A binder for this site on a RES domain-containing protein from Desulfosarcinaceae faces a mixed surface. Exposed leucine and phenylalanine side chains lie among charged residues and open stretches of backbone, so covering the nonpolar groups also means taking water away from polar ones, which then need new partners.

Target sequence: MTITAWRIVEKRFAATAFSGEGAKLFGGRWNPPGYSAVYAAESLSLSILELIVHLDEDADIQNFVAIPVSFEESQVIAWPEETLPTHWSILPVADQTQKMGRIWIDEKQSMVLQVPSSIVPQDKNFILNPLHPDFADLKTGKAQSLYIDPRLKKRIQ

Starting minibinder, 76 residues: DEERRERVRRLIREAFRAILDAAGGPDEPLPHLEPYVEALADRILSGKFRSRHFSESMSAATLAALQAIADSVARE

Co-folded model of the target and the binder:
């Protein structure tokens, strides 16, 4: 079964949205600095929520694009829920979840890792490994302008 | 001015080099580093860098290094 996930980036990063360089430079919840990774949400609506929680009050939504990416369910693994560290969703991001992601990246266990969202824990995000041999099988779609209902902009502060 | 901006770029590059050296990850080129450096320099020089906006998307070490640069620039 084909899964379509969504990645939002600033327009200036659209051409390199799937290189993993951003996560390598900054780290993320599921990768330490030094390790390439690409983050995508299971739905466009989740990707918008993930963006909104981190936006500056005066950010221009027109600076962002959404890019769909598709892969097969058979290319995805997930950790059992009981193996997640206690308090995995803390801020700033936890060393424990970064270490788990590093091992997954280094061992190339799968092309895609399914993780819970810290924003909506019942929903999923996907982490993609650019160094996995199957990464070339990803199917990326056309970058799309974001539409965000003006009522949501009124709540960005 | 451009001299101040280039100094901020250098500080950001030095911070990333130190973080990546300490991390010990795969030895890969970063052919697209400069757009990230420019984006951070823009935020820092305009006074818009806020660590809370990145607490989900950056490691603690990266946040601390970038915050130190932002604080230094704010005191100028």

The binder meets the target with three helices and the loops between them. Each round edits the running best, which is initially this starting design. All structures here are model-generated, and the effects on binding are predicted from them rather than measured. Target residues are always marked as such, and all others belong to the binder.

## Round 1: Phe16Asn + Met58Ile

Phe16 in helix 1 rests on target Leu25 and Phe26, and loop residue Met58 also meets target Phe26. The pair of edits is computed to be unfavorable. Ile58 keeps its contact, while Asn16 hydrogen-bonds to the backbone of target Leu25 and leaves target Phe26. Lost nonpolar cover may be the cost, although neither edit is isolated.

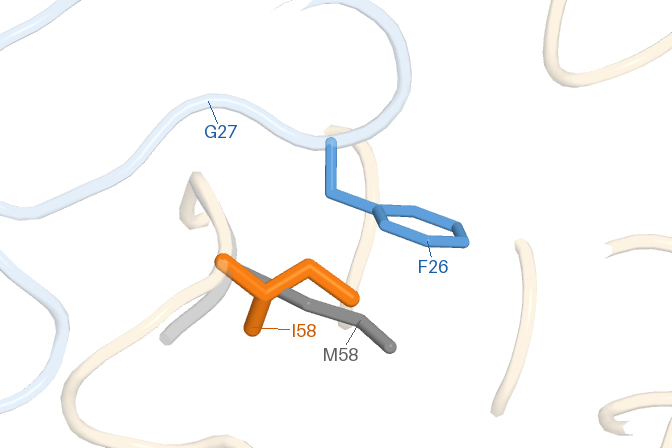
Met58Ile beside target Phe26 and Gly27, with the old side chain gray, the new one orange and target residues blue. Only one of the repeated predictions is pictured each time, with dashes for its possible hydrogen bonds; only those that persist from model to model count as bonds in the text.

## Round 2: Leu20Tyr + Tyr36Trp

Leu20 in helix 1 touches target Lys24. Tyr36 in helix 2 lies among target Phe13, Glu21, Gly22, Leu25 and Phe26, hydrogen-bonding to the glycine's backbone. Enlarging both is computed to be unfavorable. The model cannot place this binder reliably, so crowding is only a guess.

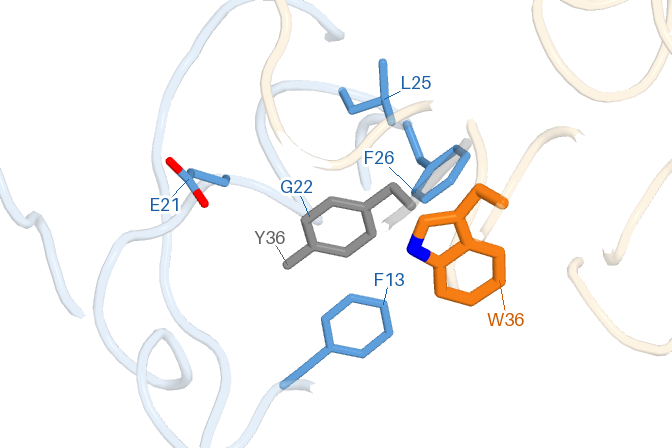
Tyr36Trp with target Phe13, Glu21, Gly22, Leu25 and Phe26.

## Round 3: Leu20Ala + Pro29Glu

Leu20 leans on target Lys24, whereas Pro29, in the first loop, has no lasting partner. The computed effect is unfavorable. Ala20 loses touch with the target, Glu29 only grazes target Lys24, and His32 loses its backbone hydrogen bond to target Glu21. Either reduced packing or a looser loop could be responsible.

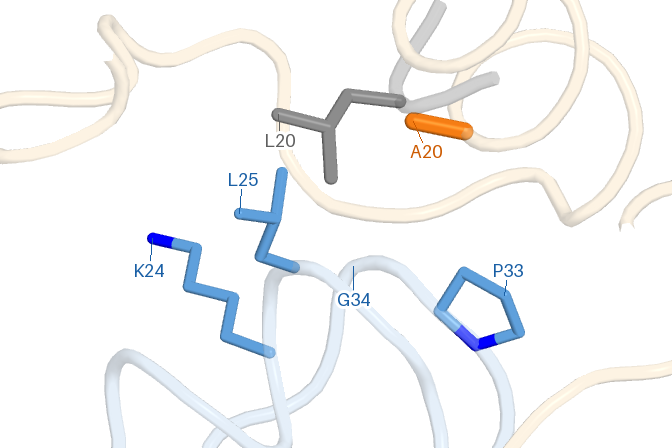
Leu20Ala with target Lys24, Leu25, Pro33 and Gly34.

## Round 4: Ala39Glu + Arg43Asp

In helix 2, Ala39 brushes target Arg12 and Phe13, and Arg43 makes no consistent contact. This combination is computed to be neutral and is not kept. Glu39 forms a salt bridge with target Arg12 but also approaches target Glu10, so attraction and repulsion may cancel.

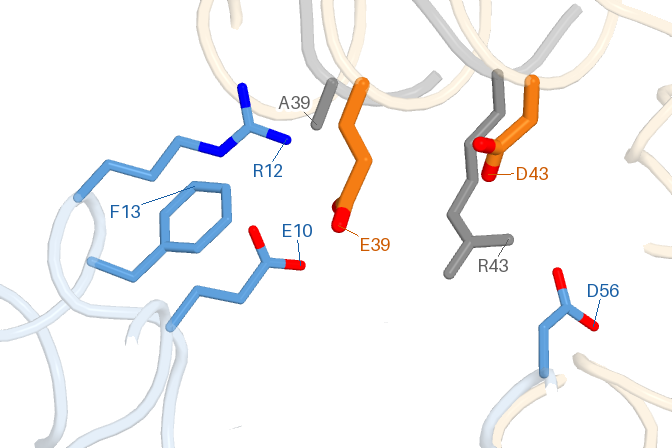
Ala39Glu + Arg43Asp with target Glu10, Arg12, Phe13 and Asp56.

## Round 5: Glu56Asp

Glu56, in the second loop, forms a salt bridge with target Arg29, hydrogen-bonds to target Ser118 and lies against target His54 and Leu91. Shortening it is computed to be favorable, and the edit enters the running best. Binder Asp56 keeps the packing but trades the old polar links for a hydrogen bond to target His54. Perhaps those links cost more in displaced water than they return.

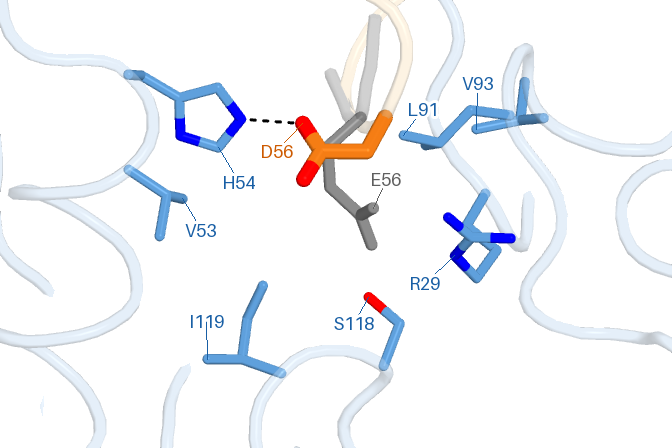
Glu56Asp with target Arg29, His54, Leu91 and Ser118.

## Round 6: Glu28Tyr + Leu30Lys

In the first loop, Glu28 pairs with the charge of target Lys24, hydrogen-bonds to target Ser36 and touches target Leu131. Leu30 lies against target Glu21 and Lys24. Replacing both is computed to be unfavorable. Tyr28 only skims target Leu25, and Lys30 finds no stable partner. Removing an acid and adding a base near target Lys24 plausibly spoils the charge match.

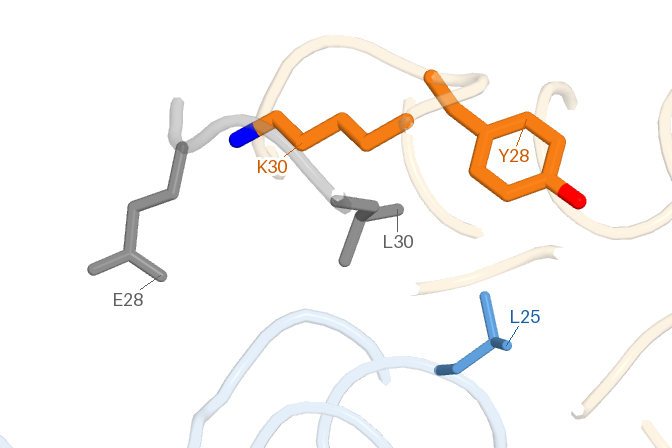
Glu28Tyr + Leu30Lys near target Leu25, with the old binder laid onto the new pose.

## Round 7: Ala23Glu + His53Lys

Ala23 in helix 1 grazes target Pro33, Gly34 and Tyr35. Loop residue His53 touches target His54 and hydrogen-bonds to target Asp56. Predicted binding is essentially unchanged, so the running best stands. Glu23 meets target Pro33, and Lys53 makes backbone-mediated hydrogen bonds with target His54 and Leu55, apparently an even exchange.

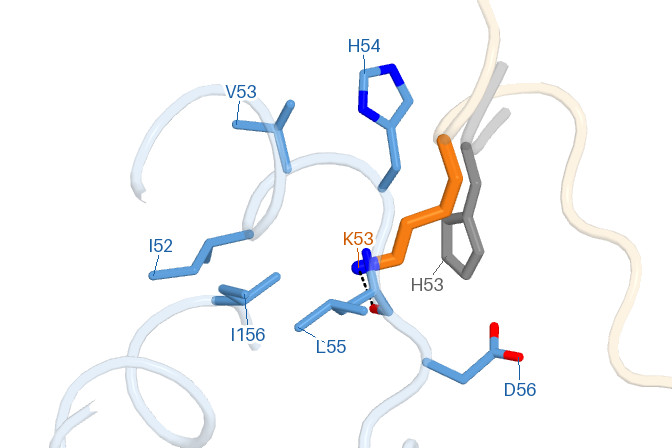
His53Lys with target His54, Leu55 and Asp56.

## Round 8: Leu20Phe

Leu20, resting on target Lys24, now changes alone. The edit is computed to be unfavorable. Phe20 reaches target Lys24, Leu25, Pro33 and Gly34, but Pro26 loses its hold on target Lys24 and Tyr35, and Glu28 its bond to target Ser36. The ring seems to gain contact at the neighboring loop's expense.

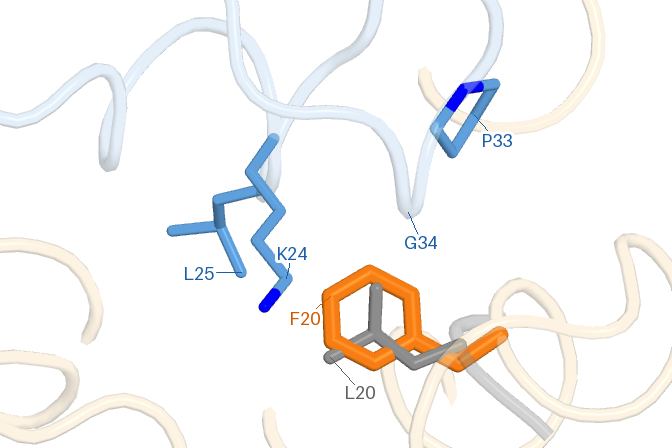
Leu20Phe with target Lys24, Leu25, Pro33 and Gly34.

## Round 9: Glu38Gln + Asp56Asn

Glu38 in helix 2 has no regular target partner, while binder Asp56 hydrogen-bonds to target His54 and touches target Leu91. Turning both acids into amides is computed to be unfavorable. Gln38 stays unengaged, and Asn56 shifts its hydrogen bonding to target Arg29 and Ser118. Glu56 has those same partners in the starting design, which suggests they offer little, although Gln38 may share the blame.

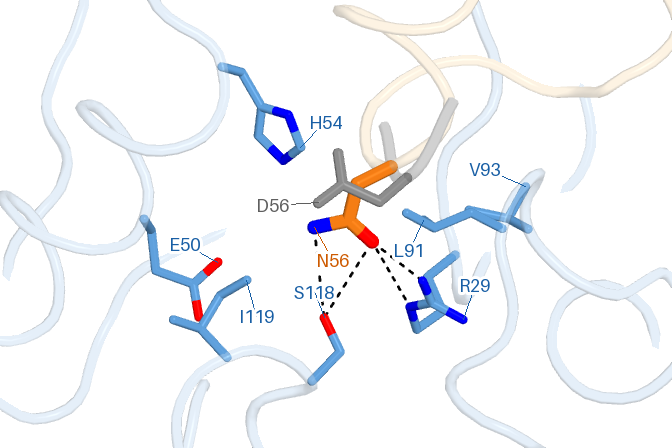
Asp56Asn with target Arg29, His54, Leu91 and Ser118.

## Round 10: Arg43Lys + Asp56Arg

In the running best, Arg43 forms a salt bridge with target Asp56, and the binder's own Asp56 sits against target His54 and Leu91. The computed outcome is neutral, and neither edit is kept. Lys43 preserves the bridge, and Arg56 keeps the packing without the hydrogen bond to target His54. Negative charge therefore seems inessential at binder position 56.

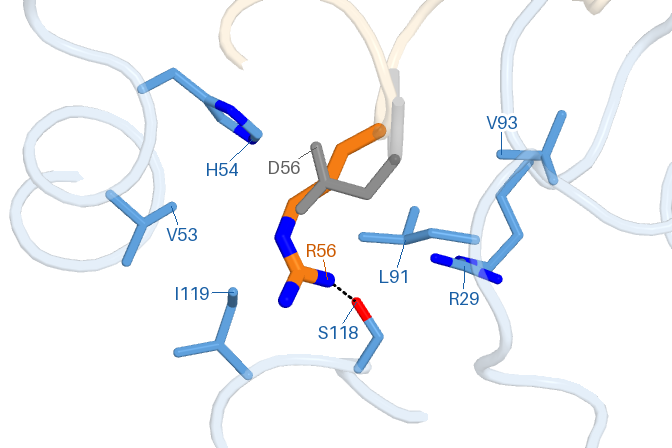
Asp56Arg with target Arg29, His54, Leu91 and Val93.

## Round 11: Tyr36Val

Tyr36 nestles against target Phe13, Leu25 and Phe26 and hydrogen-bonds to the backbone of target Gly22. Valine here is computed to be unfavorable. It still touches the nonpolar residues but loses target Gly22 altogether. Tyrosine probably suits this spot by combining a ring of fitting size with a polar tip.

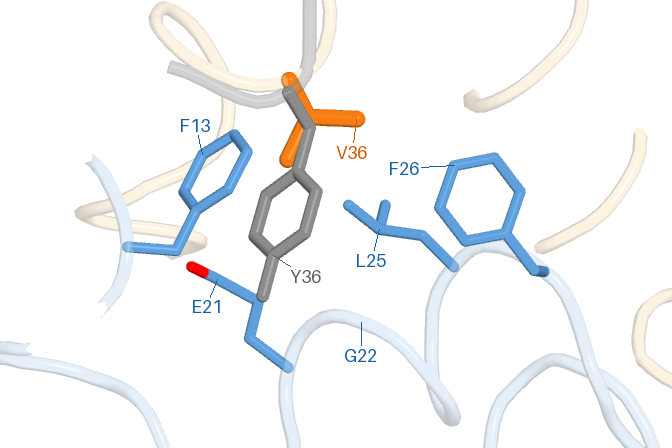
Tyr36Val with target Phe13, Gly22, Leu25 and Phe26.

## Round 12: Leu20Glu + Pro31Asn

Leu20 contacts target Lys24, and Pro31 in the first loop contacts target Glu21. Together, the edits are computed to be strongly unfavorable. Asn31 gains a backbone hydrogen bond to target Glu21, but Glu20 hardly reaches target Lys24 and forms no salt bridge. Pro26 and Glu28 also lose contacts, suggesting a disturbed loop.

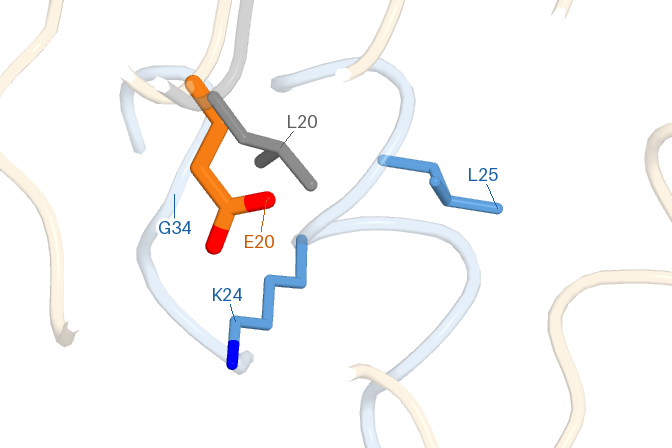
Leu20Glu with target Lys24, Leu25 and Gly34.

## Round 13: Gly24Tyr + Asp42Lys

Loop residue Gly24 lightly touches target Tyr35, and Asp42 in helix 2 just reaches target Arg12. The computed result is strongly unfavorable. Tyr24 settles on target Lys24, Gly34 and Tyr35 and bonds to the glycine's backbone, but Pro26 and Glu28 lose contacts, and Lys42 has no partner. The loop may need glycine's flexibility, or target Arg12 may repel the lysine.

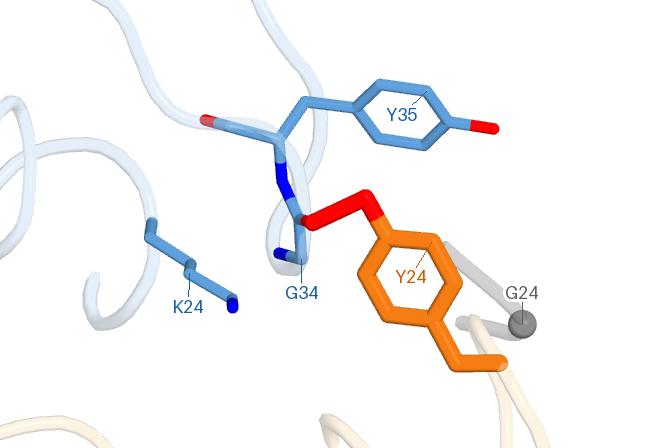
Gly24Tyr with target Lys24, Gly34 and Tyr35.

## Round 14: Gly25Lys + Ser55Glu

Gly25 in the first loop skims target Gly34 and Tyr35. Ser55 in the second touches target Pro92 and shares a backbone hydrogen bond with target Val93. This pair is computed to be strongly favorable and joins the running best.

Lys25 lies along target Gly34 and Tyr35, hydrogen-bonding to the glycine's backbone, while Glu55 keeps the serine's contacts and adds target Leu91. Leu20 and Pro26 lose contacts, but Pro29 and Leu33 gain backbone hydrogen bonds to target Lys24 and Glu21, respectively. Better seating of the loops is a plausible reason, with neither edit separately credited.

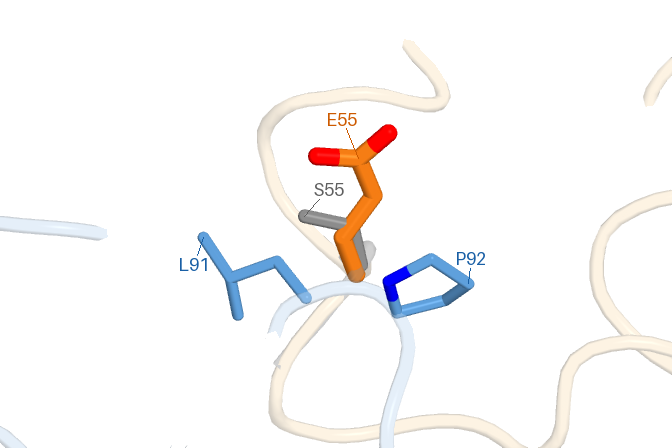
Ser55Glu with target Leu91 and Pro92.

## Round 15: His32Glu

His32, just before helix 2, rests on target Thr16 and Glu21 and makes a backbone hydrogen bond to the latter. An acid here is computed to be strongly unfavorable. Glu32 scarcely meets target Glu21, and Pro29 and Leu30 lose their grip on target Lys24. Repulsion between the glutamates probably pushes the loop away.

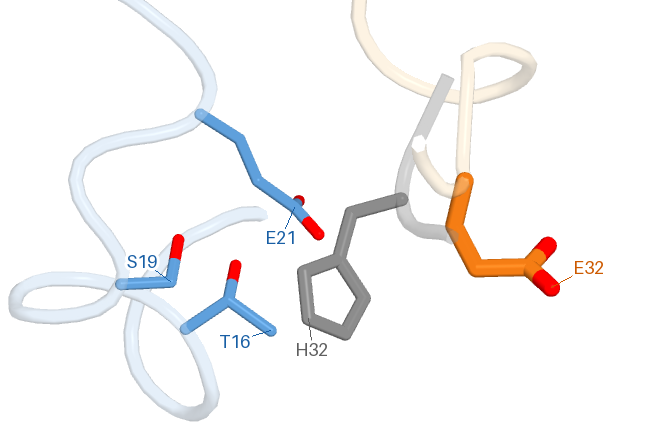
His32Glu with target Thr16, Ser19 and Glu21.

## Round 16: Asp42Trp + Lys48Met

Asp42 now forms a salt bridge with target Arg12, as loop residue Lys48 does with target Asp58. The edits are computed to make little difference and are left behind. Trp42 has no lasting contact, and Met48 touches target Asp56. The lost bridges may be worth little, as is common where water competes for charges.

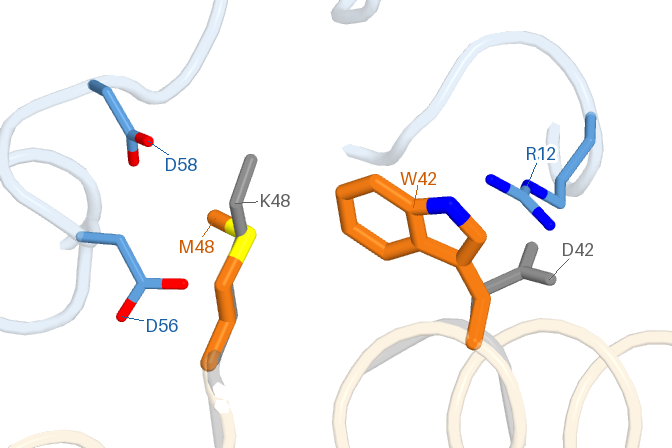
Asp42Trp + Lys48Met with target Arg12, Asp56 and Asp58.

## Round 17: Ser51Ala + Thr62Val

Loop residue Ser51 has no settled contact, while Thr62 in helix 3 touches target Phe26 and hydrogen-bonds to its backbone. Removing both hydroxyls is computed to be favorable, giving a new running best. Val62 stays against target Phe26 without the bond, and Ala51 remains unengaged. A methyl group may suit the aromatic neighbor better, though Ala51 could help indirectly.

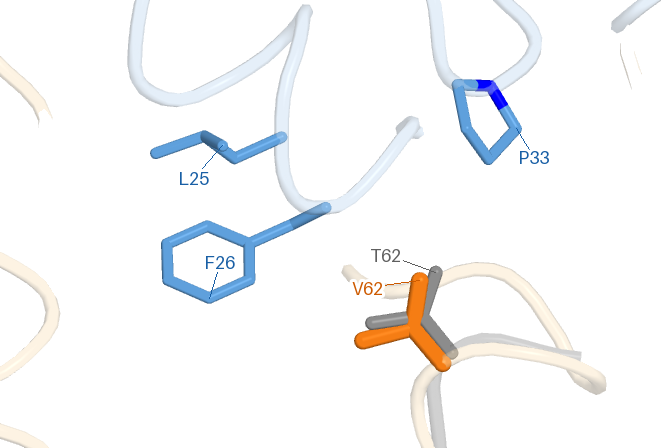
Thr62Val with target Leu25, Phe26 and Pro33.

## Round 18: Leu20Phe + Arg43Glu

Leu20 now only brushes target Lys24, Pro33 and Gly34, and Arg43 pairs with target Asp56. The change is computed to be strongly unfavorable. Phe20 presses on target Lys24, Leu25 and Gly34, Glu43 loses the salt bridge, and Pro29 and Leu33 lose their backbone hydrogen bonds. Both loop displacement and charge reversal could contribute.

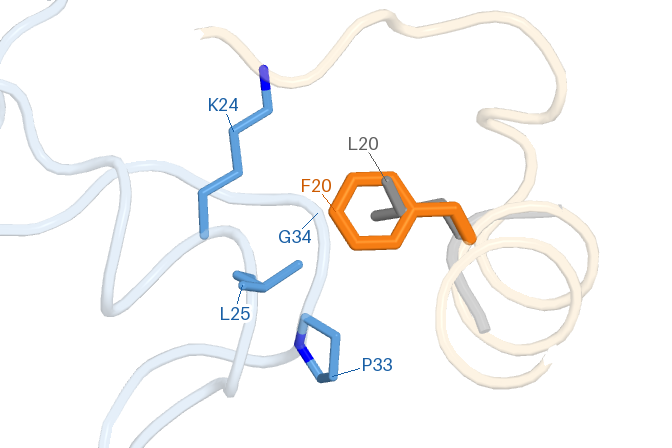
Leu20Phe beside target Lys24, Leu25, Pro33 and Gly34.

## Round 19: Leu20Phe

The same lightly engaged Leu20 changes with Arg43 left intact. On its own, the edit is computed to be strongly unfavorable. Phe20 again meets target Lys24, Leu25 and Gly34, while Pro29 and Leu30 lose contacts. The ring alone thus suffices for a large predicted penalty, probably by unseating the first loop.

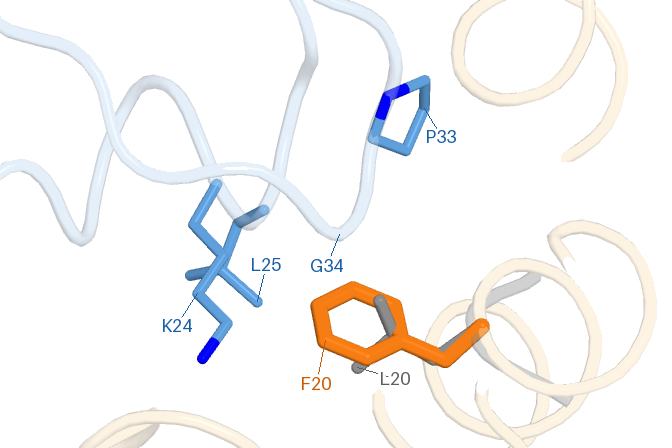
Leu20Phe among target Lys24, Leu25, Pro33 and Gly34.

## The overall best

The best design comes from round 17 and carries Gly25Lys + Ser51Ala + Ser55Glu + Glu56Asp + Thr62Val. Relative to the start, it is computed to be strongly favorable, and its interface is modelled with confidence.

Final sequence: DEERRERVRRLIREAFRAILDAAGKPDEPLPHLEPYVEALADRILSGKFRARHFEDSMSAAVLAALQAIADSVARE

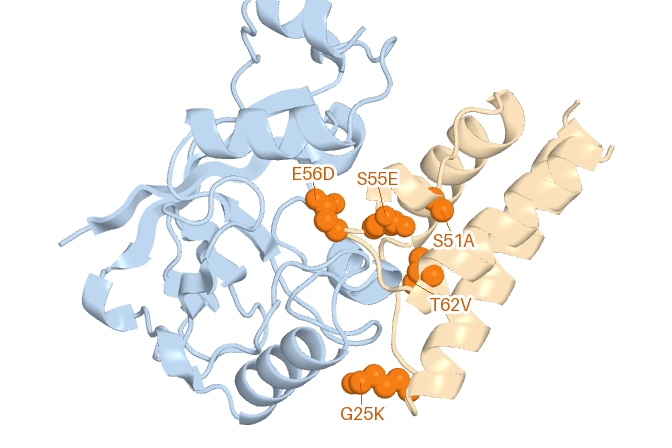
The final complex, with the target pale blue, the binder pale orange and side chains that differ from the start as orange spheres.

## What this target wants

The predictions favor nonpolar cover over target Phe13, Leu25 and Phe26, supplied by binder Phe16, Leu33, Pro35, Tyr36, Leu40, Met58 and Val62. Tyrosine is preferred at position 36, where it also bonds to the target backbone.

They also favor a first loop seated closely along target Glu21, Lys24, Gly34 and Tyr35, with a long side chain such as lysine at binder position 25, an acid at 28, leucine at 30 and histidine at 32. In the second loop, Glu55 and a short Asp56 suit the surface around target His54, Leu91 and Pro92, although arginine appears tolerated at 56. The preferences at 16, 25, 28, 30, 55, 58 and 62 rest on paired edits, and the salt bridges from 42 and 48 seem to matter less.

The predictions argue against an acid at binder position 32, valine at 36 and phenylalanine at 20, where every design tried without leucine fares worse. More broadly, they disfavor bulk that gains contacts of its own while loosening the first loop.